# Shaping a minibinder against a short-chain dehydrogenase/reductase

The target is a short-chain dehydrogenase/reductase (SDR) from Sphingomonadales.

Target sequence: MTGILGGEVAVITGCSRGLGLVVARRMAQEGAALVITARDPARLEEIAAGIRSDFAVEVRCVAASFDDAGMAARLREAADALGGATILVNNAGIFPAALLADADDAMLRDVMTCNFDALFRICREIAPGMAHRGKGSIVNISSIAARTPTPGLSLYAASKGAVEAFSRAIAAELAPAVRVNCVSPGPLLTETAIAMTESDTTGAVDEVSRGIPMQRRGTPEEVTEAVLFLASSRASWTTGEVIQVNGGGVMA

Starting binder: MRDEELRRRAEALRRQMDFDFLSALGVHSEDLTPDEGMESMKKFERIADRVVERWKRAERRRGRR

Computed backbone of the complex, before any changes:
């Protein structure tokens, strides 16, 4: 089966479940060879085996944590074994919450290490090869928190603001060979989120859905369509952009 | 500010905070069990309670002046 990503080599972070897993499976369905990463090596290999079986593409696994300084080099090496990365999807991160008075230096270090420093290191390791080969697309998963003021999420917001600013700068620097874009999702119906909805006694989930113009949370599959578009040659004139995929919950 | 309008604005503030938190949760839920997700949500809801109550208190003081 030939899909829109035939011949591509995609490096995808945060693949153990949720959005990253859906992105990984869908890119394989479209013909991409994969390098996937998560912390649990057994879980990662289960995912890889399923993808190889379902889509007949090559899959390499890199089990690592985002604070592992060697992770970026291992991802590049795994991608080089497949001919070199042509797509990079940076999906993983953490989202600590604290009011300013309660935030401490460790929380700051943790969120910046995981959400920005790791992304920076992976881009630094992979983008030069893309540029040298004359082909690449980087898609960074951001958050509406980069743009909206949310008490309690200041450190998370700062990390995603850094991702978006960094993405624009390297988009300008790496053009025309490499495109760099962000996707900013709204609330999603992941497996975890569905289970939480069934157990939610606070009412917050229902109230959020009623406030979204589309009247529901989105699915990882719906966000993945934007990721696929940006990763593919169909987005050949899109770089430095942030695409909001949030059911109209925040516009512009 | 009238009590009805105060309530509506407090609810809007709460919904925006919850929207942003649930967006982060949806993106980053790969390593969370449902129980861990619920605990994270409960922590954030306590923060949101404090924020909304401080905002309501501040608005009532402005309305009295």
């Amino acid at each position: 089966m030939t899909g829109i990503l035939g011949g591509e080599v995609a490096v995808i972070t945060g693949c153990s479940r949720g959005l990253g897993l859906v992105v990984a499976r869908r890119m394989a369905q479209e013909g991409a060879a994969l390098v996937i990463t998560a912390r649990d090596p057994a879980r990662l290999e289960e995912i890889a085996a399923g993808i190889r079986s379902d889509f007949a593409v090559e899959v390499r696994c890199v089990a690592a944590s985002f604070d592992d300084a060697g992770m970026a080099a291992r991802l590049r090496e795994a991608a080089d074994a497949l001919g070199g990365a042509t797509i990079l999807v940076n999906n993983a991160g953490i989202f600590p919450a604290a009011l300013l008075a309660d935030a401490d230096d460790a929380m700051l270090r943790d969120v910046m290490t995981c959400n920005f420093d790791a992304l920076f290191r992976i881009c630094r390791e992979i983008a030069p090869g893309m540029a040298h080969r004359g082909k690449g697309s980087i898609v960074n998963i951001s958050s509406i928190a980069a743009r909206t003021p949310t008490p309690g999420l200041s450190l998370y917001a700062a990390s995603k603001g850094a991702v978006e600013a960094f993405s624009r700068a390297i988009a300008a620097e790496l053009a025309p060979a490499v495109r760099v874009n962000c996707v900013s999702p709204g609330p999603l119906l992941t497996e975890t989120a569905i289970a939480m909805t069934e157990s939610d006694t606070t009412g917050a989930v229902d109230e959020v859905s009623r406030g979204i113009p589309m009247q529901r949370r989105g699915t990882p599959e719906e966000v993945t369509e934007a990721v696929l578009f940006l990763a593919s040659s169909r987005a050949s004139w899109t770089t430095g952009e942030v695409i909001q995929v949030n059911g109209g919950g925040v516009m512009a | 500010m009238r009590d009805e309008e105060l309530r509506r604005r407090a609810e809007a503030l709460r919904r925006q905070m919850d929207f942003d938190f649930l967006s982060a949760l949806g993106v980053h839920s790969e390593d969370l069990t449902p129980d861990e997700g619920m605990e994270s949500m409960k922590k954030f809801e306590r923060i949101a309670d404090r924020v909304v109550e401080r905002w309501k208190r501040a608005e009532r003081r402005r309305g009295r002046r």

Every structure and outcome here is a computer prediction, with no binding measured.

## The two binder helices

Problem 1. For Q16S+V51L, which way does binding change from the starting design, our first reference?

Solution. Downward: predicted binding deteriorates. Position 16 in helix 1 gives up fleeting contact with target T148 and V250, while L51 in helix 2 rests on target P151 as valine does. These small differences leave the loss unexplained.

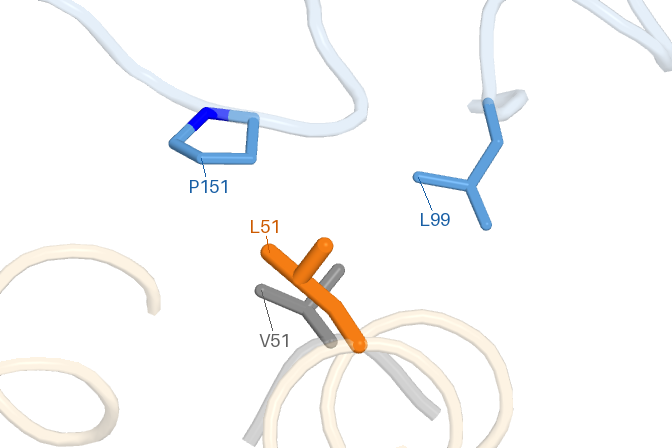
V51L beside target L99 and P151, with the old side chain gray, the new one orange and target residues blue. In every panel, a dashed line is a polar contact in that particular model; a bond that most other predictions lack is treated as absent in the text.

Problem 2. Is D18K+E30R harmful or helpful to the complex?

Solution. Neither; the prediction is roughly neutral, and the reference stays. In helix 1, K18 turns a marginal position into one that bonds to the target's A204 backbone and forms a salt bridge with E207. Binder R30 still meets target G14 and R17 but loses a backbone hydrogen bond to S16. Gains and losses may cancel.

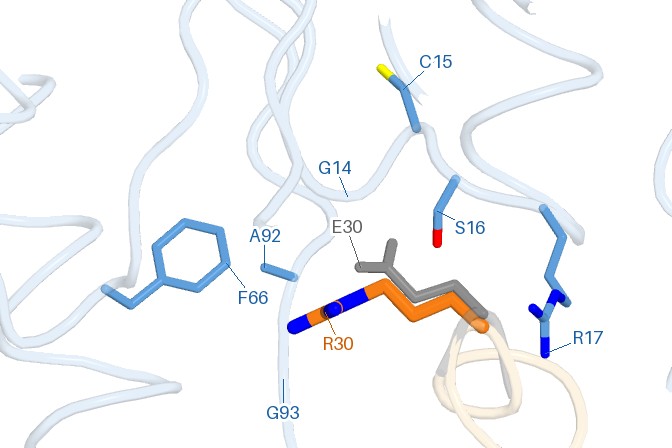
E30R near target G14, S16 and R17.

Problem 3. Does L32W+I47V improve complementarity?

Solution. No, modelled binding worsens. In the binder's loop, W32 stays against target F95 but switches its backbone hydrogen bond from T192 to R17. The shorter V47 in helix 2 retains target A97, A98 and L99. Binder S29 loses its bond to target T190. Either substitution could be responsible.

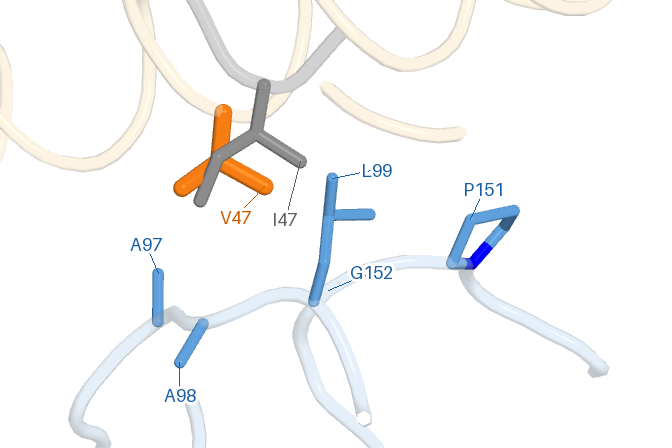
I47V beside target A97, A98 and L99.

Problem 4. How does F19M+L25F affect recognition of the target?

Solution. Predicted recognition looks essentially the same, so neither is kept. In helix 1, M19 holds target I144, P187, V208 and G249 but loses I212, N246 and V250. Binder F25 adds target T192 to F95 and M196. Both remain hydrophobic, which may explain the tolerance.

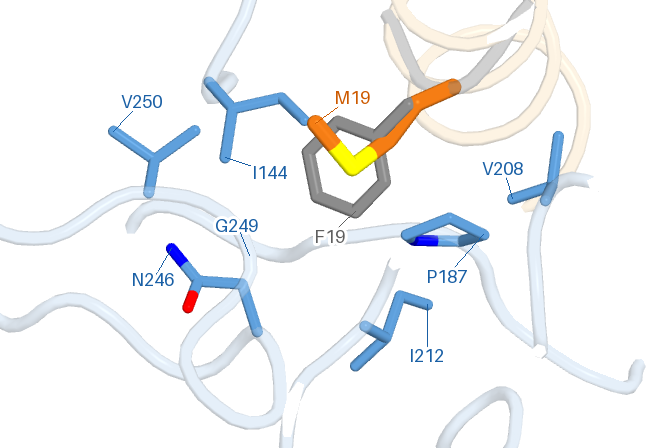
F19M among target I144, P187, V208 and I212.

Problem 5. In which direction does E45Q push binding?

Solution. Nowhere; computed binding stays put, as does the reference. Glutamate in helix 2 only grazes target T202 and A204, and glutamine grazes A204, so this charge seems to matter little.

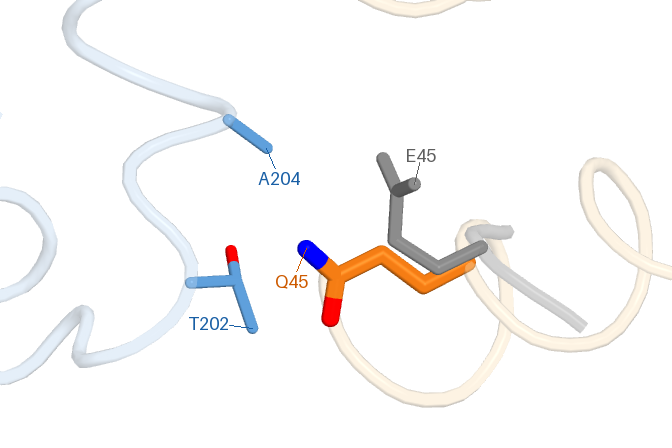
E45Q near target T202 and A204.

## The end of helix 1 and the loop

Problem 6. For H28I+R50N, which way does binding move, if at all?

Solution. Downward: predicted binding weakens. Binder H28 lies against target G93, F95 and Y156, hydrogen bonding to Y156 and the G93 backbone. Isoleucine has no polar side-chain atoms and keeps only F95. In helix 2, neutral N50 forfeits the salt bridge to target D102. Both losses plausibly contribute.

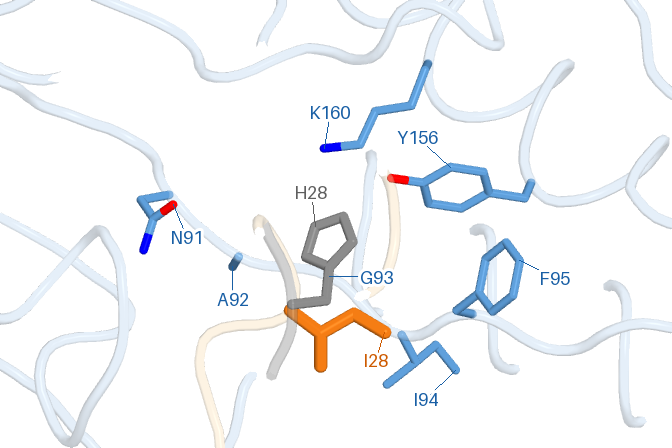
H28I beside target G93, F95 and Y156.

Problem 7. Does S29Y+P34T help or harm the complex?

Solution. It is predicted to harm it. Binder S29 hydrogen bonds to target T190, whereas the bulkier tyrosine bonds to T192 and leans on R17. At the start of helix 2, T34 loosens proline's contact with target A195. Binder L32 also loses its backbone bond to target T192, suggesting that the pair unsettles the turn.

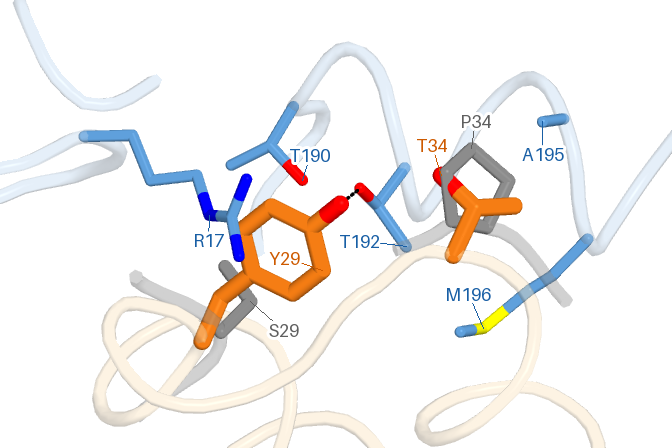
S29Y+P34T near target R17, T190, T192 and A195.

Problem 8. Does D31S+L32V make the surfaces more complementary?

Solution. Yes, modelled binding improves, and this becomes the reference. Binder S31 trades a salt bridge with target R39 for a hydrogen bond to the G93 backbone. Binder V32 keeps target F95 and moves its backbone bond from T192 to R17. Tryptophan makes that same switch in round 3, so the switch alone is an unlikely explanation. Smaller side chains may seat the turn better, as binder L25 now reaches target A193 and the binder's S29 backbone bonds to target R17.

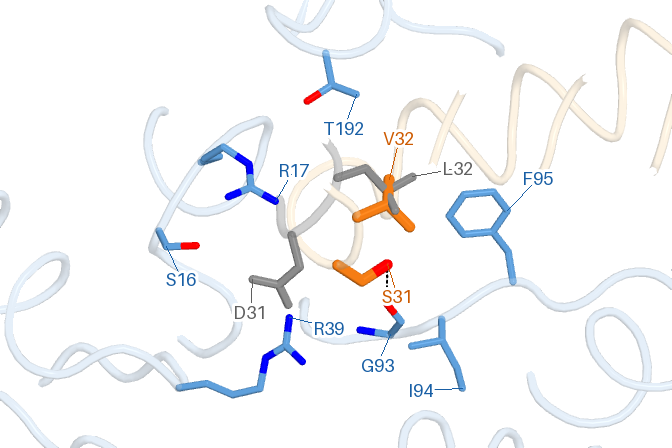
D31S+L32V among target R17, R39, G93, F95 and T192.

## Along helix 1

Problem 9. What does D18F do to recognition?

Solution. Predicted recognition improves, and F18 joins the reference. Aspartate merely brushes target A204 and V208, while phenylalanine settles onto A204. Farther away, binder H28 gains target I94, and S29 loses its backbone bond to target R17. This lone substitution suggests that a nonpolar ring suits the target's hydrophobic helix surface better than a carboxylate.

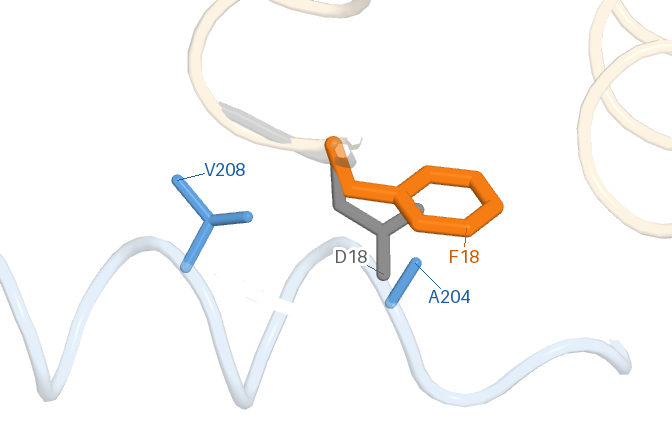
D18F beside target A204 and V208.

Problem 10. Which way does L25Q+G26A push binding?

Solution. Downward, in the prediction. Binder Q25 keeps target F95 and M196 but loses A193. The added methyl of A26 meets target P187 and L188, while binder L22 loses P187. A polar amide may suit this greasy patch poorly, or the methyl may displace the helix.

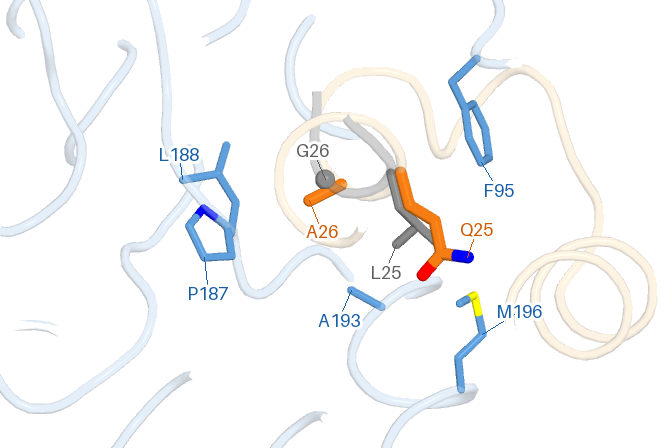
L25Q+G26A among target F95, P187, L188, A193 and M196.

Problem 11. For A24Y+V32E, what is the direction of any change in binding?

Solution. Steeply downward: predicted binding is far worse. Beyond alanine's partners, target F95 and Y156, tyrosine reaches S143, I144, A145 and L153 and bonds to the A145 backbone. In the loop, E32 loses target F95. Binder R15, F18 and D20 lose interactions with target E207, A204 and T148, respectively. Tyrosine may wedge the helix out of place, though glutamate could share the blame.

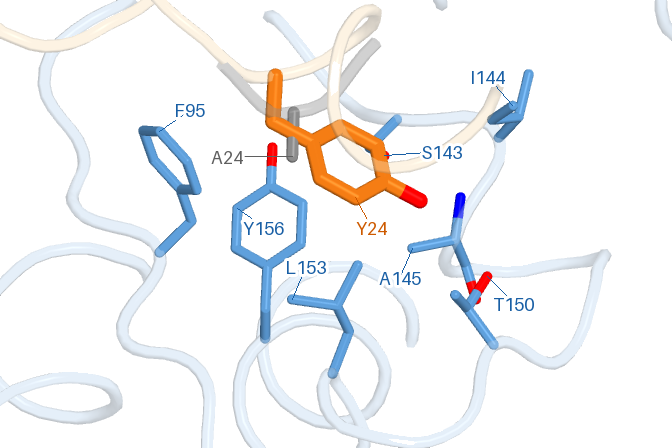
A24Y among target F95, I144, A145, L153 and Y156.

Problem 12. Is F19W+F21A helpful or harmful?

Solution. Very harmful to the modelled complex. Binder W19 keeps most of phenylalanine's pocket, exchanging target V250 for N246. Binder A21 loses the ring contact with target F95 and only skims L153. Binder F18 and L22 also let go of target A204 and P187, respectively. Crowding at 19, a gap at 21, or both could account for it.

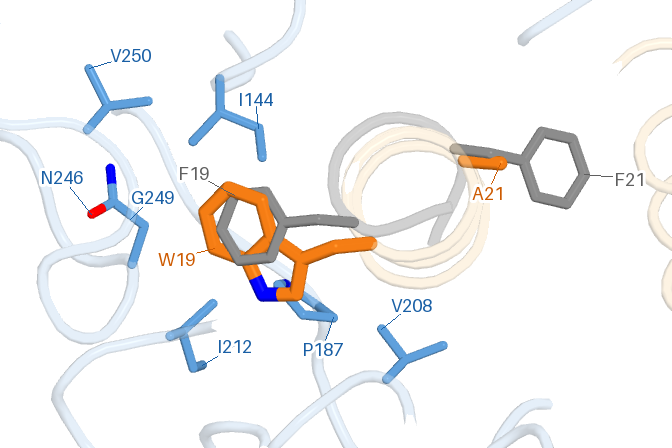
F19W+F21A with target I144, P187, V208 and V250.

Problem 13. Does S23V+T33Y improve the fit?

Solution. No, computed binding worsens. Binder V23 meets target G186 and P187 just as serine does, and Y33 in the loop firms up a faint contact with target R17. Binder H28 loses target I94, but the contacts offer no clear cause.

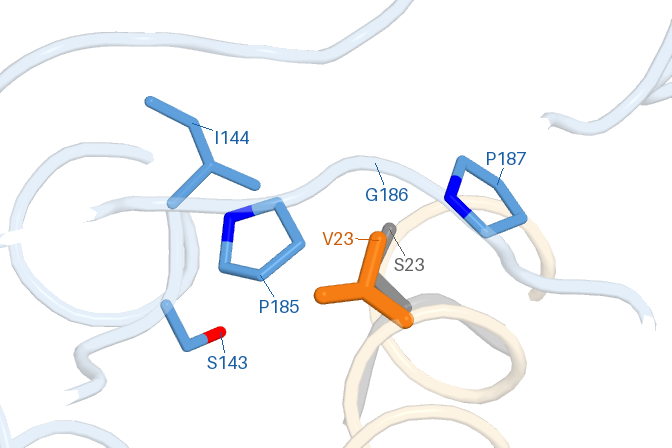
S23V beside target G186 and P187.

## Polar sites around target T150 and R17

Problem 14. How should we expect D20T+S29D to affect recognition?

Solution. Predicted recognition improves, and both enter the reference. Binder T20 gives up aspartate's hydrogen bond to target T148, keeps the one to T150, and adds packing against A145 and L153. Binder D29 retains its bond to target T190, bonds further with T192, and forms a salt bridge with R17. Threonine's methyl and aspartate's charge both appear to suit their neighbours, but this round cannot divide the credit.

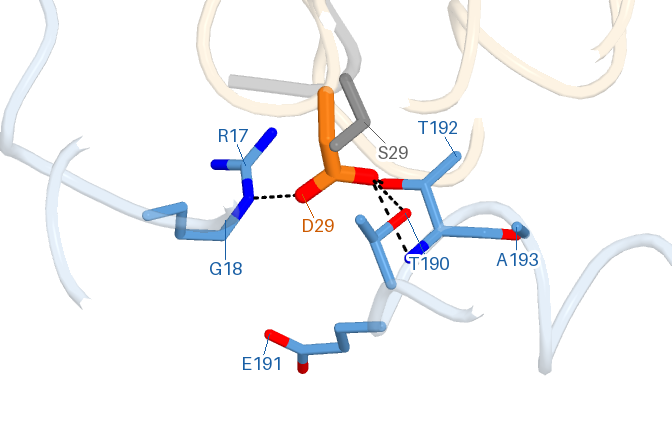
S29D among target R17, T190 and T192.

Problem 15. Where does E30D+P34D push binding?

Solution. Nowhere; predicted binding holds about level, and neither is kept. Binder D30 stays against target G14 and R17 but now bonds to S16 through its own backbone. Binder D34 replaces a glancing contact with a hydrogen bond to target T192 and a salt bridge to R17. Since binder D29 already pairs with that arginine, another acid may add little.

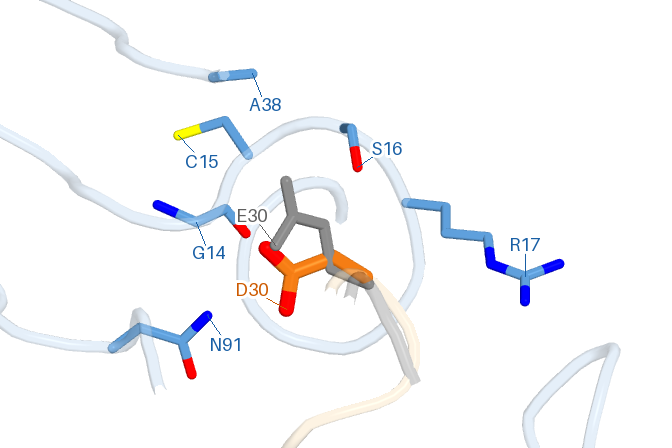
E30D near target G14, S16 and R17.

## What this target wants

The best design carries D18F+D20T+S29D+D31S+L32V. It is predicted to bind far better than the start, with a confidently modelled interface.

Final binder: MRDEELRRRAEALRRQMFFTFLSALGVHDESVTPDEGMESMKKFERIADRVVERWKRAERRRGRR

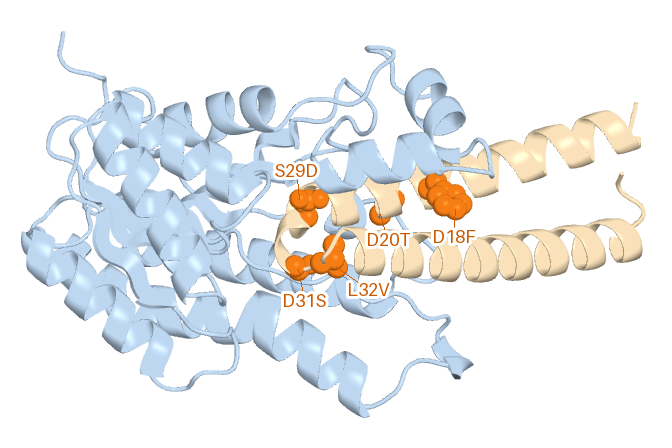
The whole final complex, with the target pale blue, the binder pale orange and side chains that differ from the start as orange spheres.

The predictions favor an interface carried mainly by helix 1. Hydrophobic binder F18, F19 and L22 cover the target surface around P187, A204 and V208, while binder F21, A24 and L25 gather around target F95. Helix 2 adds M38 and M41 against target M196, I47 against target L99, and R50 paired with target D102.

They also favor well-placed polar groups: binder T20 at target T150, H28 at target G93 and Y156, and acidic D29 at target R17, T190 and T192, with compact S31 and V32 completing the binder's turn. Of the retained substitutions, only D18F shows its benefit alone.

The predictions disfavor designs that add bulk at binder positions 24, 29 or 32, strip the ring from 21, make 25 polar, or remove the polar bonds of 28 and 50, although each warning comes from paired substitutions. Extra contacts, even salt bridges, do not by themselves mean better predicted binding.